Minibinder variants against a PLAT domain-containing protein

An exposed tyrosine on a β-strand marked the middle of the binding site on the target, a PLAT domain-containing protein from Euteleostomi. All structures and binding outcomes described here were computed, and none was measured.

Target sequence: MEEYNVTIATGTSEYSGTNNYIYITLVGEKGDSEKTTLDNPGLDFCRGAVDEYKVCSPAPLGRVLLVRLEKQRYWVEDNWFCLYVTVTPSGGGTTLTFPCYRWLIGNVKVELREGTGKW

Starting binder sequence: MYKAILERVGEDAYVYFINEKGEKMEFDLPEMTLDSEEEKIEVLKHMSELFGVKVDKYELINN

Structure prediction before any mutation:
Amino acid sequence: MEEYNVTIATGTSEYSGTNNYIYITLVGEKGDSEKTTLDNPGLDFCRGAVDEYKVCSPAPLGRVLLVRLEKQRYWVEDNWFCLYVTVTPSGGGTTLTFPCYRWLIGNVKVELREGTGKW
Amino acid sequence: MYKAILERVGEDAYVYFINEKGEKMEFDLPEMTLDSEEEKIEVLKHMSELFGVKVDKYELINN
């Protein structure tokens, strides 16, 4: 059982948040995590929020290469402006950052690549 | 100090942070949904903070 701390940042402009269902899959070198519903007690993905979740995988993933986000309508369809996702192994280690900076419109699935650049 | 650039090419965008030595950090933002200059500048500011880059100049390029 591997555990990851996942943070997700929602945009600060009006209507950036979502009440729809949000699912995450961590896609690693060795395999994928199970698709996980991101749901904490209270409200999730409010305008301007940085929400923290624990995401578990029954088997080691290796280095996380992609983050897959899926948004599905719950009652009323809305749109979500997602800024970024970070993934950190719970036992410690390097935090990986996955920029998004786009609207997730209606029912949609997106894959985010780790932010890589040359410093 | 870095220059932050957002270059729009079709439906995709590319973000660059580049310093005077020519060292750069580059990101692909496919399916860019933002059209206004204000929103694009806010993305550059947010990304600079996220990746710890000090920026003194912003540039938007449309192709």
């Amino acid at each position: 059982m591997e555990e990851y701390n996942v943070t997700i940042a929602t945009g600060t402009s009006e209507y950036s948040g979502t009440n729809n269902y949000i699912y995450i899959t961590l896609v690693g070198e060795k395999g994928d995590s199970e698709k996980t519903t991101l749901d904490n007690p209270g409200l999730d993905f409010c305008r301007g929020a940085v929400d923290e979740y624990k995401v578990c995988s029954p088997a080691p993933l290796g280095r996380v290469l992609l983050v897959r986000l899926e948004k599905q309508r719950y009652w009323v369809e809305d749109n979500w402006f997602c800024l970024y996702v970070t993934v950190t192994p719970s036992g410690g280690g390097t935090t990986l950052t996955f920029p998004c900076y786009r609207w997730l419109i209606g029912n949609v699935k997106v894959e985010l690549r780790e932010g890589t650049g040359k410093w | 100090m870095y220059k932050a650039i957002l270059e729009r090419v079709g439906e995709d965008a590319y973000v660059y942070f580049i310093n005077e030595k020519g060292e750069k950090m580059e990101f692909d933002l496919p399916e860019m949904t933002l059209d206004s200059e204000e929103e694009k500048i806010e993305v550059l500011k947010h990304m600079s903070e996220l990746f710890g880059v000090k920026v003194d100049k912003y540039e938007l390029i449309n192709n």

That tyrosine, Y101, lay against binder residues V43, H46 and M47 of helix 1 and L29 of a nearby loop. The same loop reached target F81 and W103, while binder strand 3 ran along target G115, G117 and W119. The binder had 63 residues, so every higher residue number belongs to the target. Each step made one mutation in the incumbent, the best design up to that point, and was compared with it.

Step 1. Variant F51E was predicted to be affinity-lowering and was dropped. F51, in helix 1, had rested on target T97 and P99, and the glutamate variant could not be placed reliably. A charge was probably a poor substitute for an aromatic ring against this largely nonpolar patch.

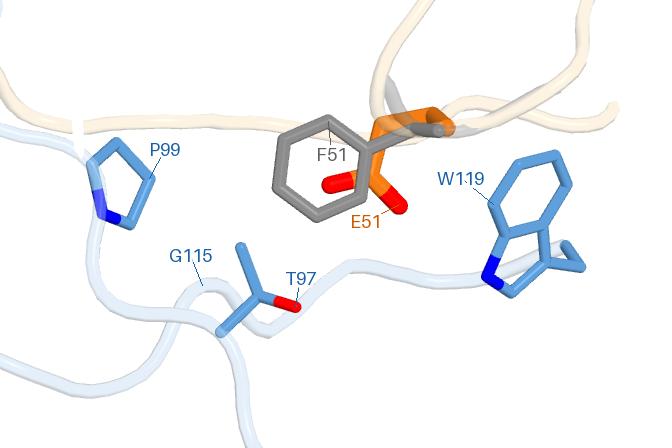
F51E laid onto the earlier design's pose near target T97 and P99, with the old side chain gray, the new one orange and target residues blue. The close-ups each come from a single predicted structure, whose polar contacts are dashed; the text counts only contacts that most of the models share.

Step 2. After D28Y, the modelled affinity was about the same, and the incumbent stayed. The strand 3 aspartate had only grazed target R113, whereas tyrosine packed against it. Binder L29 lost its contact with Y101, which may have offset any gain.

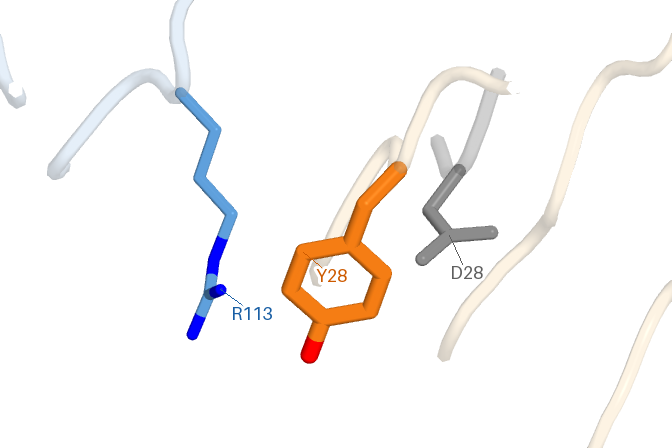
D28Y beside target R113.

Step 3. With L29R in place, predicted binding fell, so leucine was kept. This loop residue had leaned on target Y101, and the variant gave no dependable pose. Arginine may have been unwelcome for bringing positive charge near target R102 and R113.

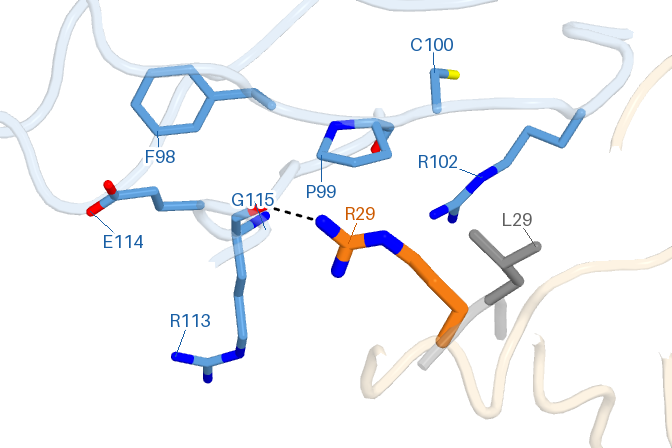
L29R among target P99, C100, R102 and R113.

Step 4. Variant M25H was computed to be affinity-preserving and was not adopted. On strand 3, methionine had covered target G117 and W119, while histidine kept only W119. Binder F17 and F27 gained contact with W119, and D28 with R113, possibly in compensation.

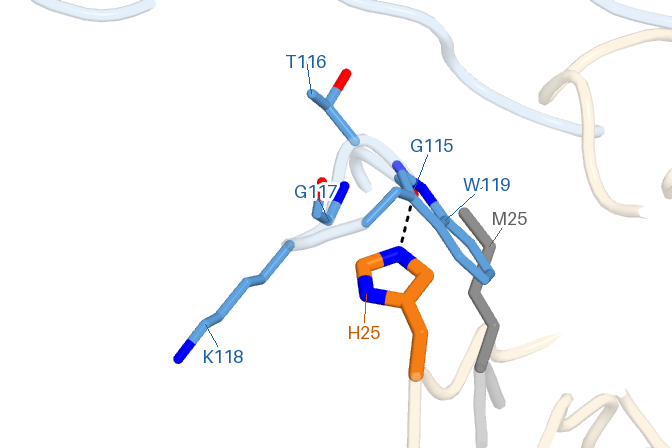
M25H along target residues G115 to W119.

Step 5. After H46F, the expected affinity was lower, and histidine remained. From helix 1, H46 had nestled against target L83, Y84 and Y101 and hydrogen-bonded to Y101. The variant's pose was uncertain, but phenylalanine cannot form that bond, a plausible reason for the loss.

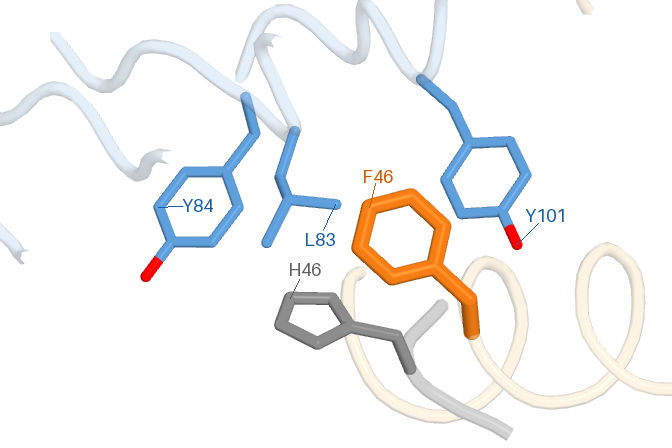
H46F with target L83, Y84 and Y101.

Step 6. With K57E in place, predicted binding stayed level, and the incumbent stood. Neither side chain at this strand 4 position touched the target consistently. Elsewhere, binder M25 lost contact with W119, L29 with Y101 and H46 with L83, at no evident cost.

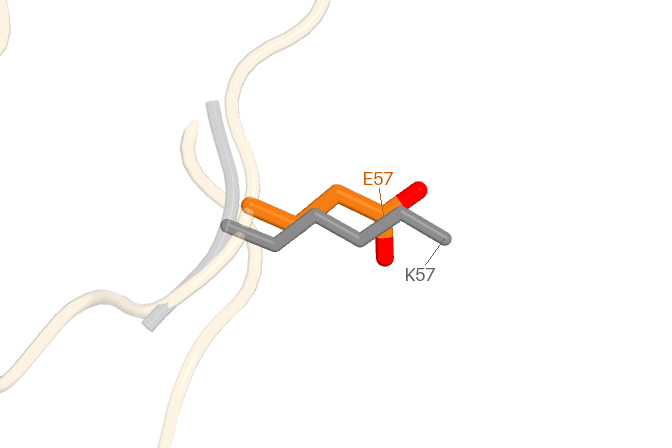
K57E, with no target residue near enough to draw.

Step 7. Variant P30E was predicted to be strongly affinity-enhancing and became the incumbent. The loop proline had scarcely reached target R102, but glutamate lay against it and formed a salt bridge. The binder also gained hydrogen bonds from the L29 backbone to R102 and from E39 to W103, along with packing of L50 on Y101. Both the complementary charge and the release of proline's backbone constraint may have helped.

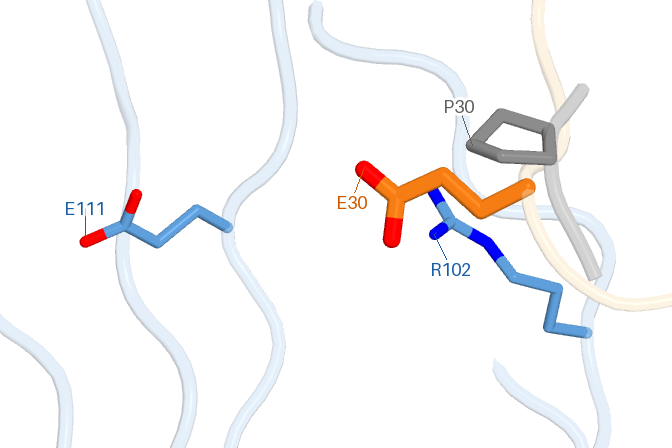
P30E near target R102 and E111.

Step 8. After D28Y, now on the P30E background, the modelled affinity was much lower, and the mutation was discarded. Aspartate had brushed target R102 and R113, while tyrosine brushed only R113. Binder L29 lost its Y101 contact and its backbone hydrogen bond to R102, and F27 left P99, although E30 gained bonds to both arginines and M47 reached P99. The contrast with step 2 suggested that tyrosine disturbed a loop arrangement that had come with E30.

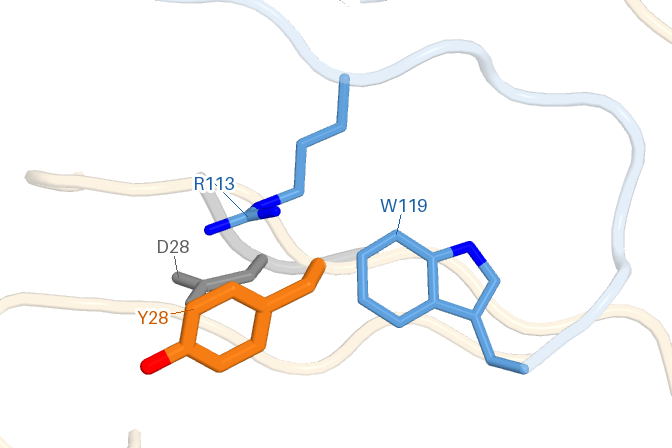
D28Y with target R113 and W119.

Step 9. With M47F in place, predicted binding fell sharply, and methionine was retained. M47 had pressed on target Y101 from helix 1, and no reliable pose emerged for the variant. A rigid ring probably could not fit where the flexible methionine had.

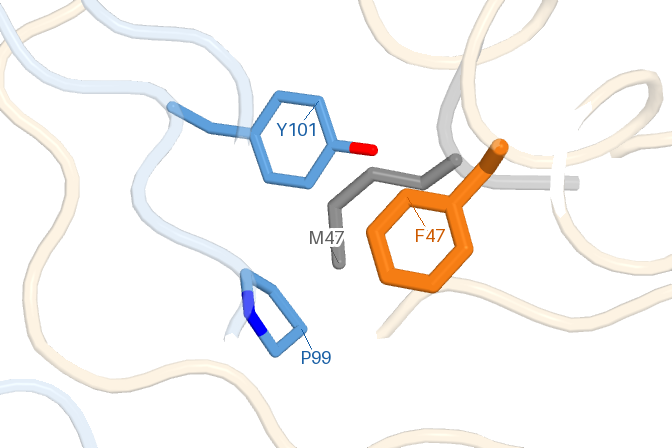
M47F next to target P99 and Y101.

Step 10. Variant Y2A was computed to be strongly affinity-enhancing and joined P30E in the incumbent. The strand 1 tyrosine had made no lasting target contact, and alanine only skimmed W119. However, binder F17 and N19 now packed against W119, and D28 against R113, so removing the bulky ring may have let the binder's sheet settle around the tryptophan. The gain came despite losing the E30 salt bridge to R102 and the contacts of L29 with Y101 and L50 with T97.

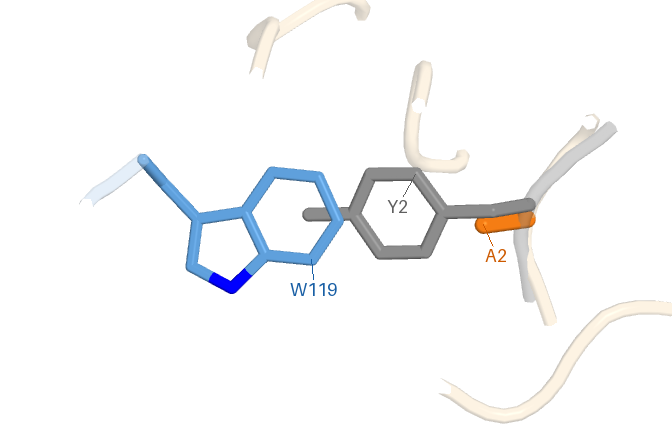
Y2A near target W119.

Step 11. After V43F, the expected affinity was much lower, so valine stayed. Both side chains met target Y101 from helix 1, but with phenylalanine, binder L29 lost its backbone hydrogen bond to R102 and E30 its packing there. L29 also replaced F27 on P99. The larger side chain seemed to have displaced the neighboring binder loop.

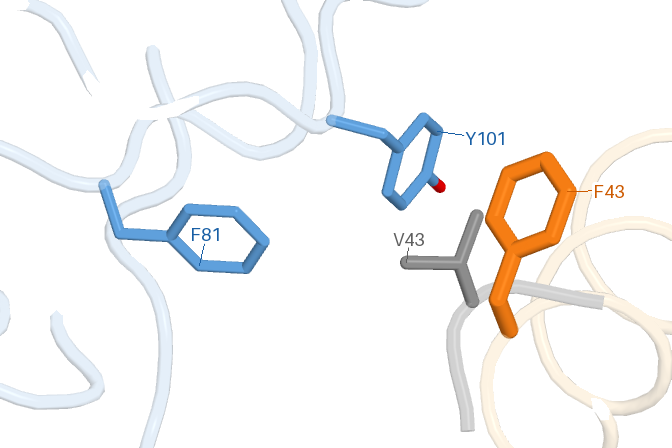
V43F with target F81 and Y101.

Step 12. With K24M in place, modelled binding stayed level, and the incumbent was unchanged. Lysine and methionine alike made only glancing contact with target K118 and W119 from strand 3, suggesting that the charge mattered little here.

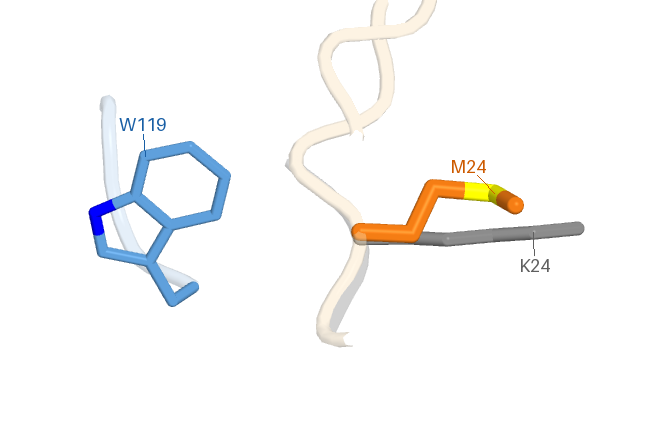
K24M beside target W119.

Step 13. Variant V43R was predicted to be strongly affinity-lowering and was set aside. Arginine lay against target F81 instead of Y101. As with V43F, binder L29 lost its backbone bond to R102 and F27 left P99, and here E30 also stopped packing on R113. Excess size was the likely common cause, perhaps compounded by positive charge near R102.

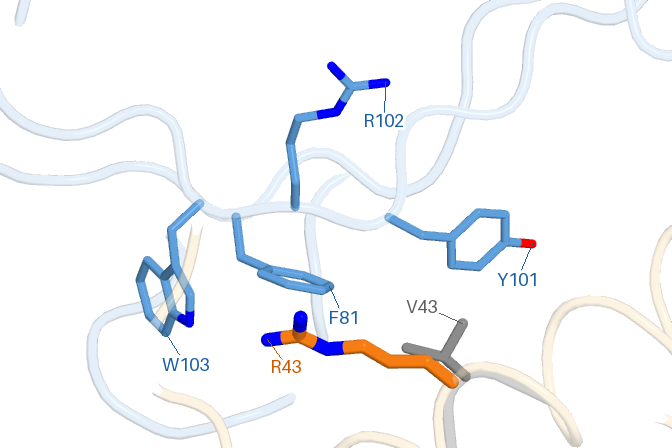
V43R among target F81, Y101, R102 and W103.

Step 14. After T33F, the computed affinity was about the same, and threonine was kept. In the loop, T33 had touched target R102 and W103 and hydrogen-bonded to the W103 backbone. Phenylalanine packed on W103 and I105, while binder M32 made a backbone-to-backbone hydrogen bond with W103. Binder E30 regained its R102 salt bridge, but it and D28 lost packing against the arginines, in what looked like an even trade.

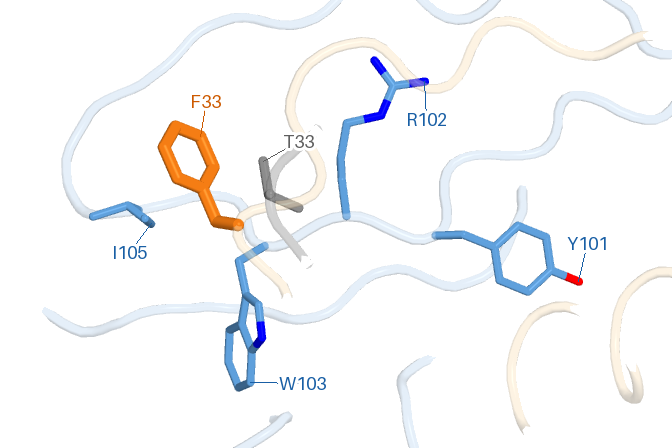
T33F with target Y101, R102, W103 and I105.

Step 15. With N19D in place, predicted binding held level, and the mutation was not carried forward. Aspartate, close to asparagine in shape and also polar, preserved this strand 2 position's contact with target W119.

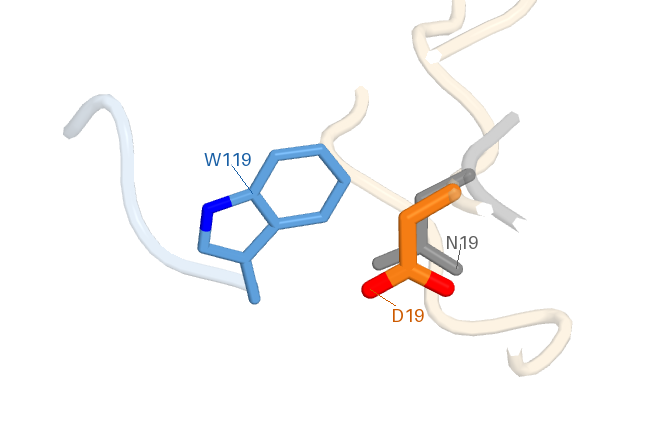
N19D next to target W119.

Step 16. Variant K57T was modelled as affinity-preserving, leaving the incumbent in place. Like lysine and glutamate, threonine made no stable target contact from strand 4, consistent with a position outside the interface.

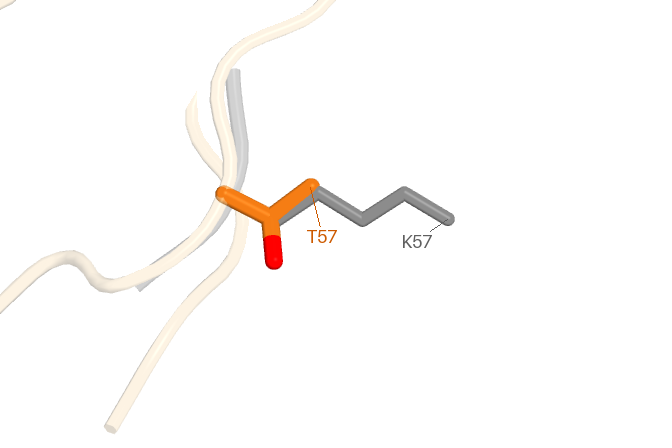
K57T, with no target residue close enough to show.

Step 17. After N19L, the predicted affinity was much lower, and asparagine remained. Leucine still touched target W119, but binder F17 lost contact with W119, M25 with K118 and D28 with R113. New contacts of F27 with G117, and of L29 and L50 with Y101, did not make up the difference. Since aspartate had been tolerated, the packing around W119 may have depended on a compact polar residue here.

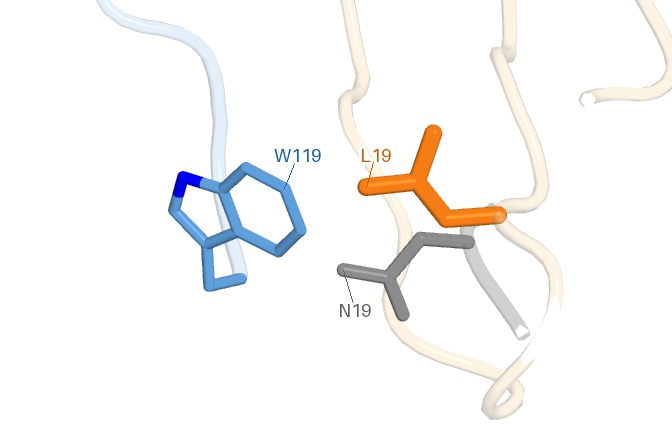
N19L next to target W119.

Step 18. With L34I in place, expected binding stayed level, and the incumbent held. Both isomers rested on target F81 from the loop. The hydrogen bond from binder E39 to W103 disappeared without apparent penalty.

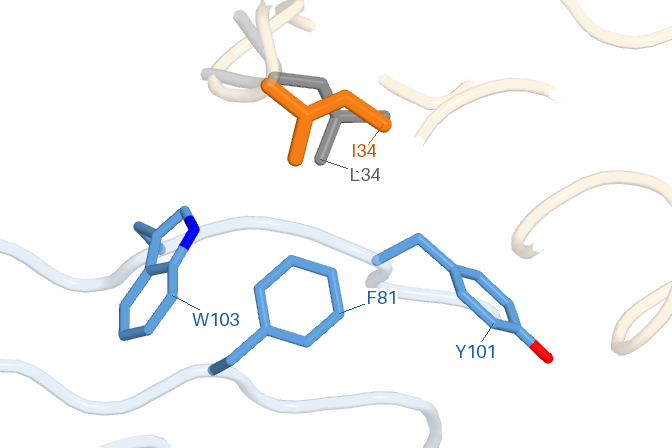
L34I with target F81, Y101 and W103.

The best design overall carried Y2A and P30E. It had a confidently modelled interface and was predicted to bind far better than the starting binder.

Final binder sequence: MAKAILERVGEDAYVYFINEKGEKMEFDLEEMTLDSEEEKIEVLKHMSELFGVKVDKYELINN

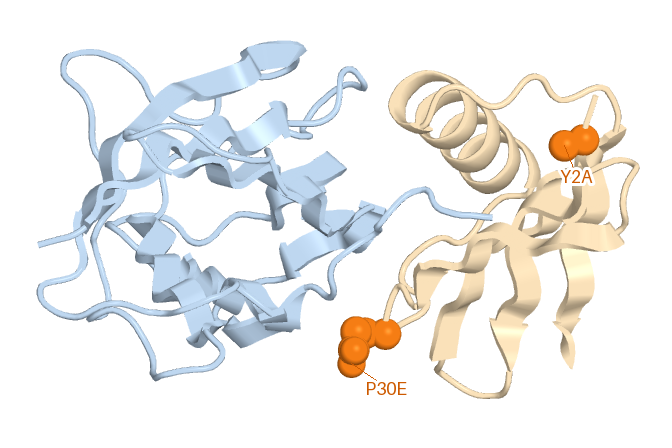
The final complex, with the target pale blue, the binder pale orange and the side chains changed by Y2A and P30E as orange spheres.

Taken together, the predictions favored a closely fitted helix over target Y101 and its neighbors L83, Y84, T97 and P99. That meant a small nonpolar side chain at binder position 43, a hydrogen-bonding histidine at 46, a flexible methionine at 47 and a nonpolar ring at 51, with L50 resting on Y84. Phenylalanine at 43, 46 or 47, arginine at 43 and glutamate at 51 all lowered predicted binding.

Opposite target R102 and R113, the predictions favored an acidic stretch of binder. D28 and E30 both formed salt bridges with R113 in the final model, and the L29 backbone hydrogen-bonded to R102. Proline at 30 and arginine at 29 were disfavored, as was tyrosine at 28 once E30 was present. Binder positions 33 and 34, facing W103 and F81, accepted phenylalanine and isoleucine respectively, and positions 24 and 57 were indifferent to the mutations tried.

Around target W119, the predictions favored close packing by binder F17, N19, E23, M25 and V53, with histidine tolerated at 25. This part of the site was best served by a small residue rather than tyrosine at binder position 2, and by a compact polar side chain rather than leucine at 19.